The target is a DUF4143 domain-containing protein from Rikenellaceae.

Target sequence: MNRYQLYTRLRHALTAAHWRGYAVHSPMMYRFIREVVLPTPRRRLPEAIIDRYGTENVATVDSVADLKAVQDKQVVILREPFRSAAEREEFEAWFVRTHAVAAHLQGLLVLFFDPKLQKQFFRIRN

Starting minibinder sequence: SNYGEPDGTFIDRNGDEISVIFDEDDRLYILVDGEYFAAQVIDMEPVDEGVEVSLMAYPAEKNDPNDIWIFTFIIDPNQ

Co-folded model of the target and the binder:
Amino acid sequence: MNRYQLYTRLRHALTAAHWRGYAVHSPMMYRFIREVVLPTPRRRLPEAIIDRYGTENVATVDSVADLKAVQDKQVVILREPFRSAAEREEFEAWFVRTHAVAAHLQGLLVLFFDPKLQKQFFRIRN
Amino acid sequence: SNYGEPDGTFIDRNGDEISVIFDEDDRLYILVDGEYFAAQVIDMEPVDEGVEVSLMAYPAEKNDPNDIWIFTFIIDPNQ
């Protein structure tokens, strides 16, 4: 397959209705990745999330303890999650009893508290 | 498992070598560091060097749709 034929095949794959083995079963997570994560440099992800969901609907925190205190927001951003085993253990114990969707990216943990979403934990490697 | 011969090899934006494979059933896979991923094209954006292709993927031999990998490389259709 020459380079132009491969490009054409990739373009057709973008427009295809479905493709075996893609990673996403959550329409909300697919849209988040496509519309927020993919077009945004990592250093600007908190700003892009705030822009997408609204300043009044997003909180940014730097610890699991503060995360547990702000569950009234639609979206919570935890910067630099899991710097210690103790913090990971504290988060996991809390998350077991919490109805949220979590997305763990490099240097960020994003929580979505919409009760209509199925509880899930995604790990996104970009 | 044999997913097919590479249709092209590229360097992703993180510097890793990516081999792109369409199998005999027209399924898209990539090979990175000896591991195969089942993939979906989620974006294609014109850039100065060609077209930037972004894939959403997961390890082909695992069944964990919550373990999401994003790969990005540039293809120049004129080369």

All structures and binding changes described here are a model's predictions for each variant, not measurements.

What does M44V+F73Y+I75A do to the starting binder?

Result: It is expected to hurt badly. In the start, binder M44 lies against target Y7, L10, R11 and L14, binder F73 against target L10, and binder I75 against target R3, L6 and Y7. These strand residues together cover one target helix. The variant cannot be placed reliably on the target, perhaps because shortening two side chains and adding a hydroxyl to the third spoils that hydrophobic cover.

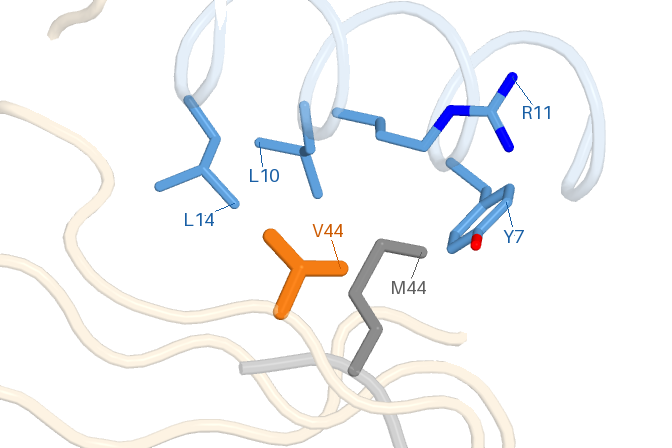
M44V beside target Y7, L10, R11 and L14, with the old side chain gray, the new one orange and target residues blue. These views use one predicted model apiece and draw its polar contacts as dashes; some don't hold up in repeat predictions, and the text doesn't count them.

How does the start fare with E5P+F37Y?

Result: The pair is expected to help, and this variant becomes the current lead. Binder position 5 is in a loop and position 37 in strand 4, and neither keeps hold of the target before or after. Proline can stiffen a loop, but the contacts do not explain the gain.

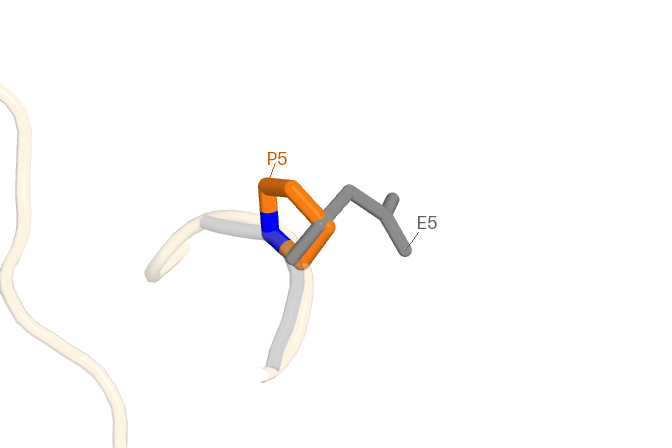
E5P, with no target residue near enough to draw.

What happens when the current lead takes on A39R+D76N?

Result: A large loss in predicted binding follows. Binder position 39, in strand 4, makes no lasting contact either way, and loop position 76 only grazes target R3 in both forms. Yet the binder shifts, and its T9 and I42 lose their backbone hydrogen bonds to target R3 and R34, respectively. Both edits make the binder less negative, which may suit this arginine-rich site poorly.

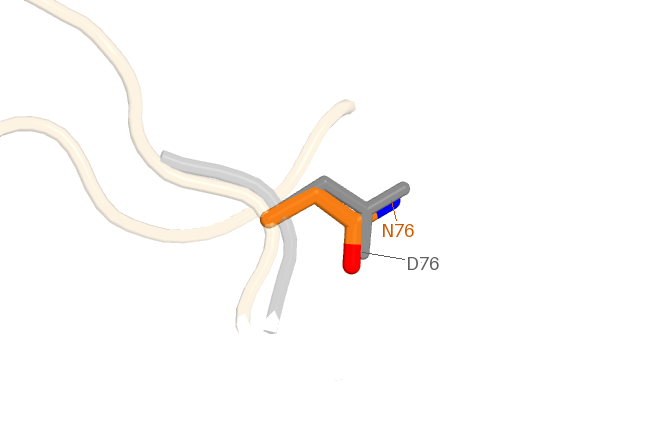
D76N, with the previous binder overlaid on the new pose and no target residue in range.

Does D7G+Y58L+I70E help or hurt?

Result: These edits are expected to hurt severely. Binder I70, in strand 6, pairs its backbone with target R125 and rests against target N126; glutamate keeps neither contact, and the binder moves. Binder D7 leans on target M1, which glycine only brushes, while binder position 58 has no stable partner in either form. Disrupted strand pairing is a plausible cause, though no edit is isolated.

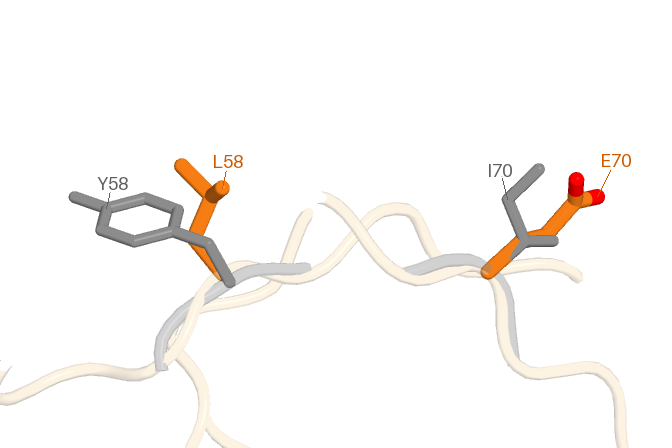
I70E and Y58L, with the previous binder overlaid on the new pose and no target residue close enough to show.

What about A39K+V51L?

Result: The combination is expected to hurt a great deal. Binder position 51, in strand 5, meets target Y7 as either valine or leucine, and binder position 39 still has no regular contact. Elsewhere, the salt bridge from binder D67 to target R125 disappears. The contacts at the edited sites leave the size of the loss unexplained.

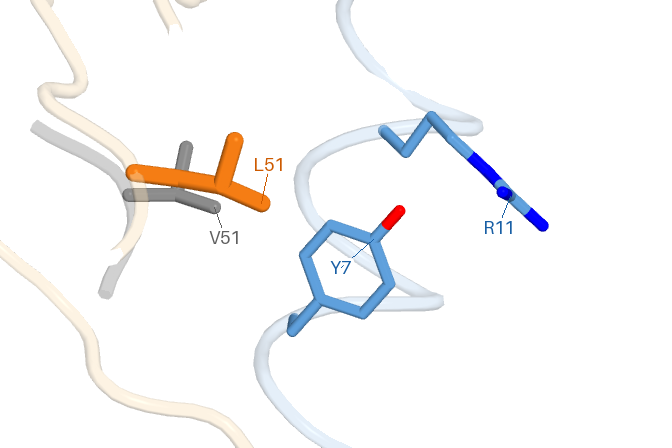
V51L next to target Y7 and R11.

How does the current lead respond to S54I+N66D?

Result: Predicted binding is hurt sharply. Binder N66, in the loop before strand 6, hydrogen-bonds to target H25, lies against F122 and pairs backbones with R123. Aspartate merely skims target F121, and the neighboring bridge from binder D67 to target R125 goes too. Binder position 54 touches target L38 before and after, so the loop edit looks the likelier cause.

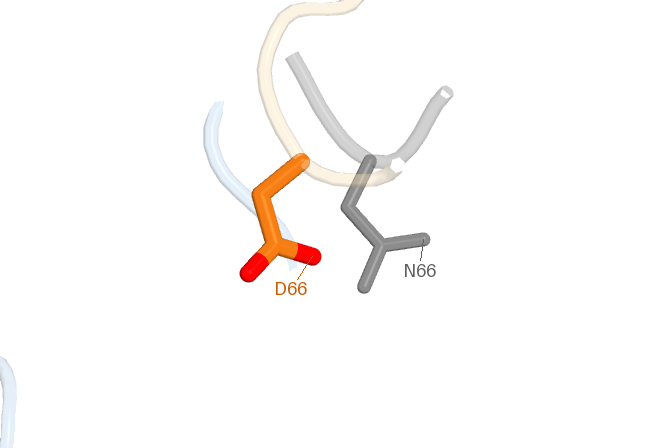
N66D, with the previous binder superimposed on the new pose and no target residue nearby to draw.

What is the effect of R13K+S54F+P77Y?

Result: This set is expected to hurt. Binder P77, in the tail loop, sits against target Y4 and Y7, whereas tyrosine meets target R3 and L6 in a shifted pose. Binder strand 1 loses contacts with target M1 and R3, possibly displaced by the larger ring. Binder position 54 stays on target L38, and binder position 13 holds no steady contact either way.

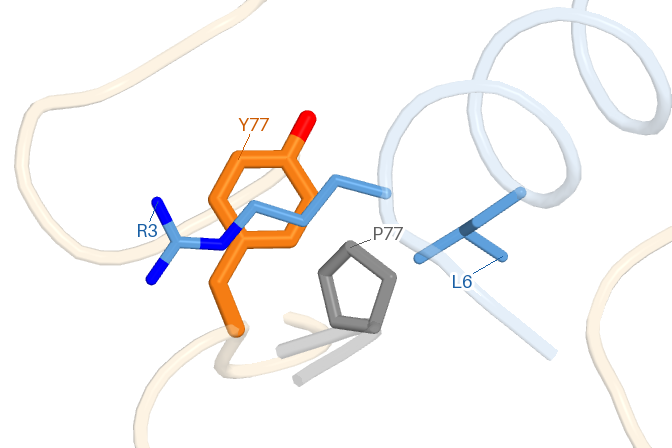
P77Y near target R3 and L6, with the previous binder overlaid on the new pose.

And what comes of R13M+D43F+P77A?

Result: Together they are expected to hurt greatly. Phenylalanine at binder position 43, in strand 4, keeps target L38 and adds P39, while binder position 13 remains unengaged. Alanine at binder position 77 trades target Y4 and Y7 for N2 and R3. Again the pose changes and strand 1 loses contacts. Since this happens with both a large and a small replacement, proline itself may help seat the tail, although other edits accompany both.

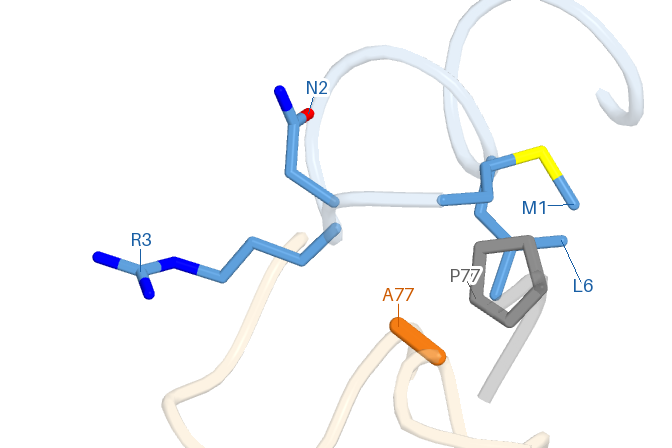
P77A near target M1, N2, R3 and L6, with the previous binder overlaid on the new pose.

Which way does R13W+Y58F move the design?

Result: The pair is expected to hurt. Tryptophan at binder loop position 13 just reaches target N126, where arginine has no lasting contact in the current lead. Binder position 58, in strand 5, loses a hydroxyl but has no firm partner before or after. These contacts offer no clear explanation.

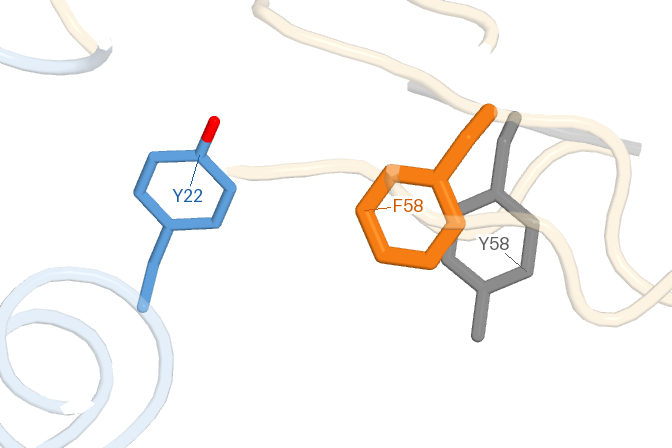
Y58F beside target Y22.

What follows from Q40E+I68T?

Result: Modelled binding is badly hurt. Binder I68, in strand 6, nestles against target I33 and F122 while its backbone pairs with target R123 and R125. Threonine, smaller and polar, retains none of this, which suggests that the spot needs a hydrophobic side chain. The binder also shifts, and its position 40 leaves target Y22 for a glancing touch on R125, so either edit may contribute.

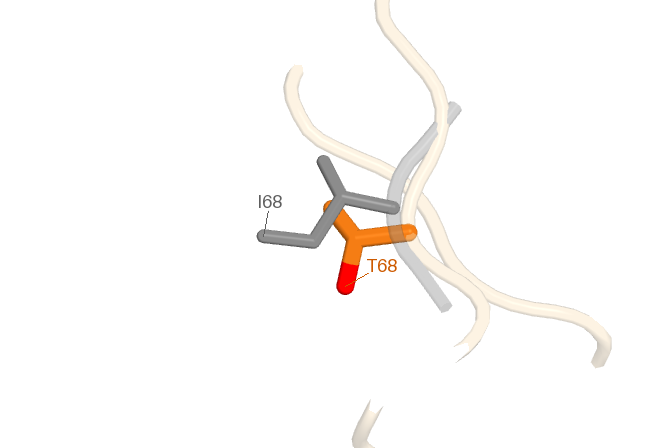
I68T, with the previous binder superimposed on the new pose and no target residue in range.

How does A38I+A57V+D67W turn out?

Result: It is expected to hurt. Binder D67, in strand 6, forms a salt bridge with target R125; tryptophan lies against target R123 instead, probably a poor exchange for a charge pair. Binder strand positions 38 and 57 make no persistent contact in either form, and binder T9 loses its backbone hydrogen bond to target R3.

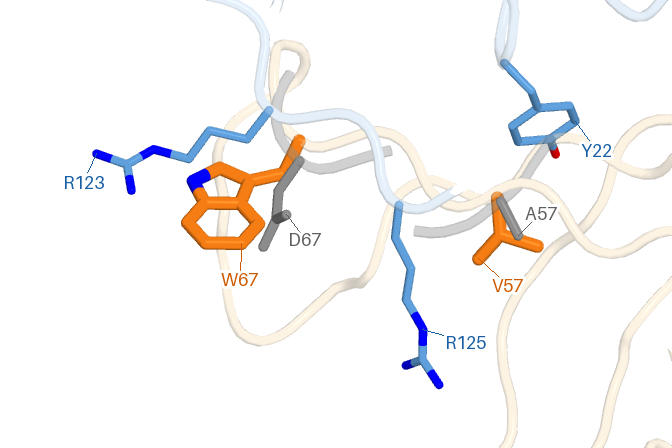
D67W and A57V with target Y22, R123 and R125.

What if the current lead is given M56Y+I68G?

Result: The change is expected to hurt heavily. Binder M56, in strand 5, rests on target Y22 and I33, but tyrosine finds no stable contact. Glycine at binder position 68 gives up both packing and backbone pairing, and binder N66 and I70 also come unpaired from the target strand. The backbone bonds seem to depend on the hydrophobic packing beside them.

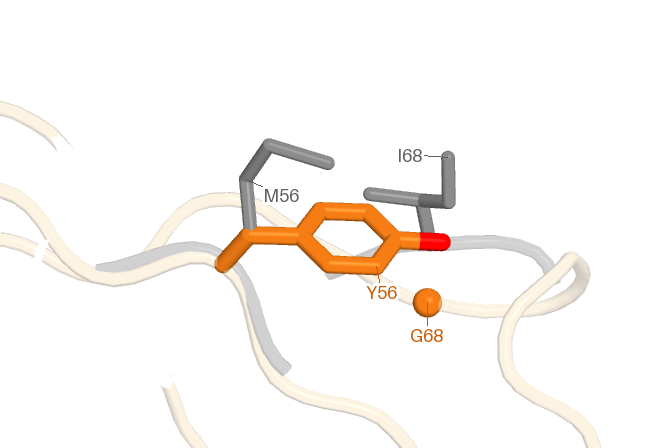
I68G and M56Y, with the previous binder overlaid on the new pose and no target residue near enough to draw.

What does I42L+I74T bring?

Result: These edits are expected to help, and both join the current lead. Binder position 42, in strand 4, keeps its packing with target Y30 and L38 and its backbone hydrogen bond to R34, and as leucine it also presses against R34. Binder I68 exchanges target I33 for Y22. Binder position 74 has no regular target contact either way, but the credit cannot be divided between the edits.

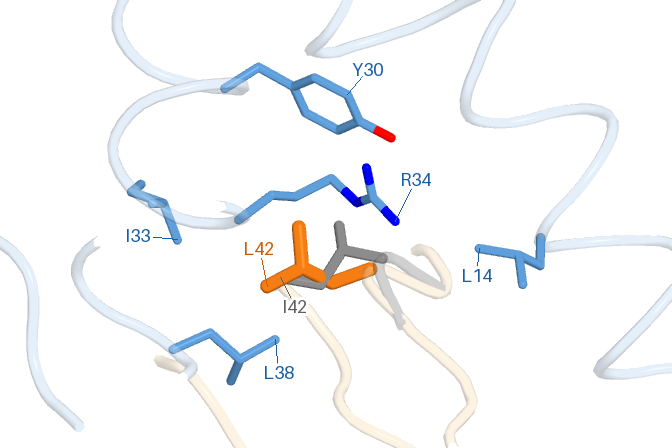
I42L among target L14, Y30, I33, R34 and L38.

Does M44F+D67A+I75V help or hurt?

Result: The trio is expected to hurt severely. Phenylalanine at binder position 44 meets the same helix residues as methionine, but valine at binder position 75 keeps only target L6, losing R3 and Y7. Alanine at binder position 67 cannot bridge to target R125 and only brushes R123. The pose shifts too. Thinner helix packing and the missing charge pair are both plausible causes.

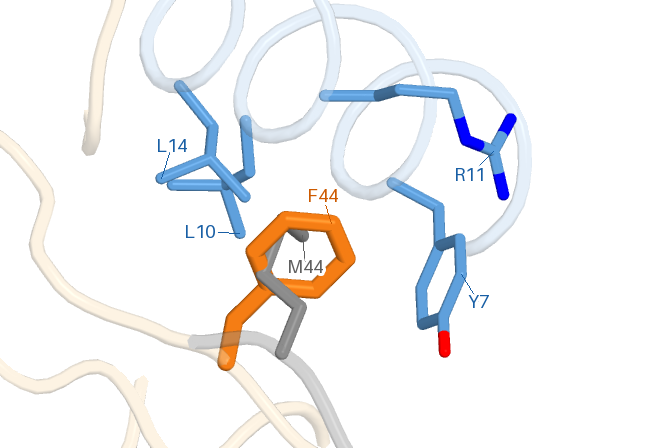
M44F against target Y7, L10, R11 and L14.

What happens with V32K+L42I+L55V?

Result: This variant is expected to help, and it becomes the current lead. Binder position 42 returns to isoleucine with the same contacts, so leucine is evidently not required. Binder positions 32 and 55, in strands 3 and 5, have no steady contact before or after. Elsewhere, binder L28 gains target L10, and binder Q40 now packs against target A17 and hydrogen-bonds to its backbone, although binder D43 loses a salt bridge to target R34. The benefit may come indirectly, from how the sheet settles.

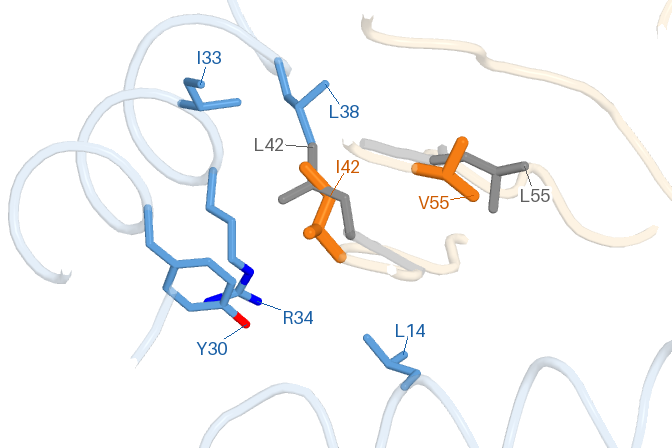
L42I and L55V with target L14, Y30, I33, R34 and L38.

How does this current lead fare with D16N+R27E?

Result: Predicted binding is hurt a great deal. Binder position 16, in strand 2, stays unengaged, while binder position 27, in strand 3, goes from no lasting contact to a salt bridge with target R20. However, binder Q40 loses its hydrogen bonds to the backbone of target A17 and R20. The new charge pair may draw that target loop away from a more useful arrangement.

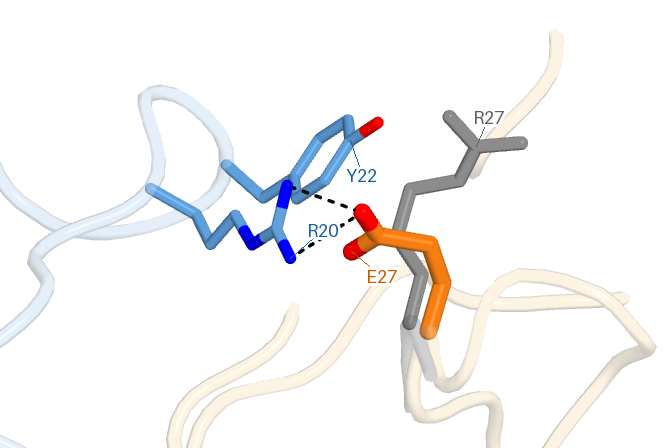
R27E beside target R20 and Y22.

What is the effect of V41L+F73W+I75N?

Result: It is expected to hurt badly. Binder V41, in strand 4, covers target L10, A13 and L14, but leucine keeps only L14. Tryptophan at binder position 73 loses target L10, and asparagine at binder position 75 moves from target R3, L6 and Y7 to L10 as the pose changes. Added bulk and a polar amide probably fit this largely hydrophobic helix face poorly.

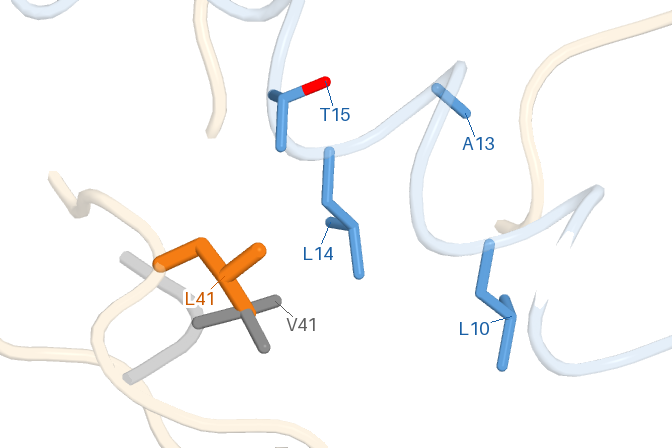
V41L near target L10, A13, L14 and T15.

What comes of N66D+I68T+W69A?

Result: These edits are expected to hurt greatly. In the current lead, binder N66 and I68 pair with the target strand, I68 also fits among target Y22, I33, F122 and I124, and binder W69 lies along target R125. None of the replacements holds a stable contact. This agrees with the earlier variants containing N66D or I68T, though neither edit is tested alone.

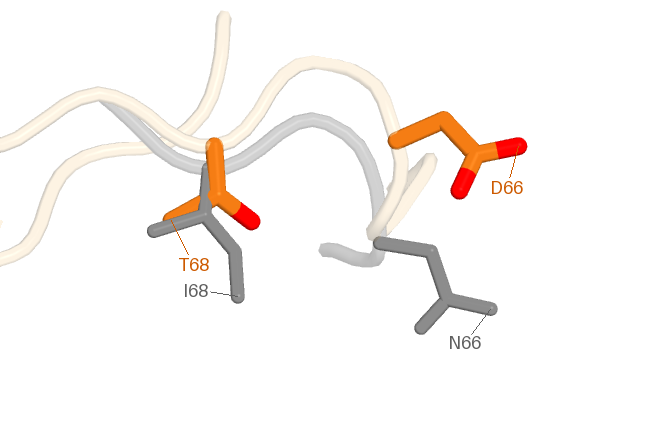
I68T and N66D, with the previous binder overlaid on the new pose and no target residue close enough to show.

Which way does M56A+Q79W move the design?

Result: The pair is expected to hurt sharply. In the current lead, binder M56 reaches target Y22 and I33, while the binder's terminal Q79 only grazes target R3. The variant has no reliable placement, so its contacts cannot be read. Alanine may leave a hydrophobic gap, but the added tryptophan could also matter.

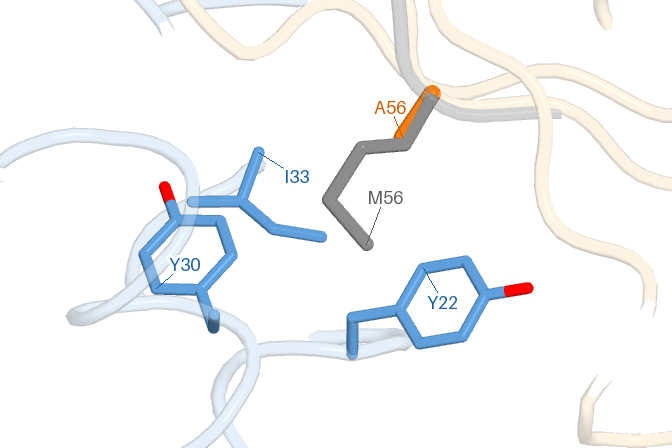
M56A with target Y22, Y30 and I33, the variant being overlaid on the earlier design's pose.

The best design overall is the lead produced by V32K+L42I+L55V: SNYGPPDGTFIDRNGDEISVIFDEDDRLYILKDGEYYAAQVIDMEPVDEGVEVSVMAYPAEKNDPNDIWIFTFTIDPNQ

It carries E5P+V32K+F37Y+L55V+I74T relative to the start. Its interface is modelled with confidence, and it is predicted to bind far better, although none of these five residues steadily contacts the target.

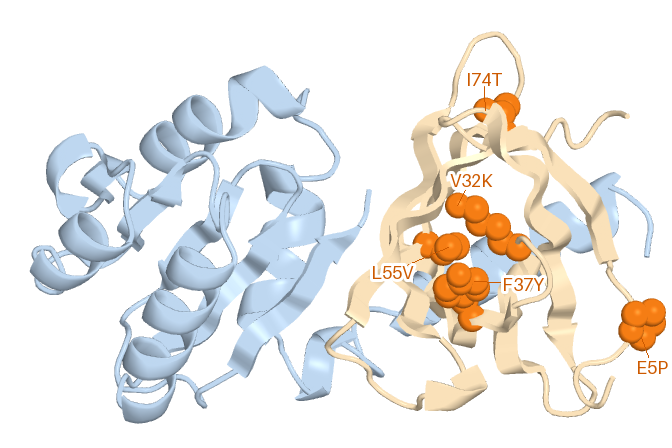
The whole final complex, with the target pale blue, the binder pale orange and side chains that differ from the start as orange spheres.

The predictions favor a binder that covers the target helix from R3 to L14 with hydrophobic side chains: binder F10, F22, L28, V41, M44, V51, F73 and I75, with P77 at the tail. They also favor backbone pairing from binder N66, I68 and I70 to target R123 and R125, supported by hydrophobic side chains at binder positions 56, 68 and 70 and an aspartate at 67 facing target R125. Binder position 42 accepts isoleucine or leucine against target Y30, R34 and L38, while glutamine at binder position 40 supplies hydrogen bonds to the backbone of target A17, R20 and Y22.

Because every variant combines edits, the warnings are inferences. The predictions disfavor small or polar replacements at the hydrophobic anchors, extra bulk against the helix, aspartate at binder position 66, a positive charge at 39, and new contacts gained at the expense of existing ones. They favor preserving the anchors and making changes around them.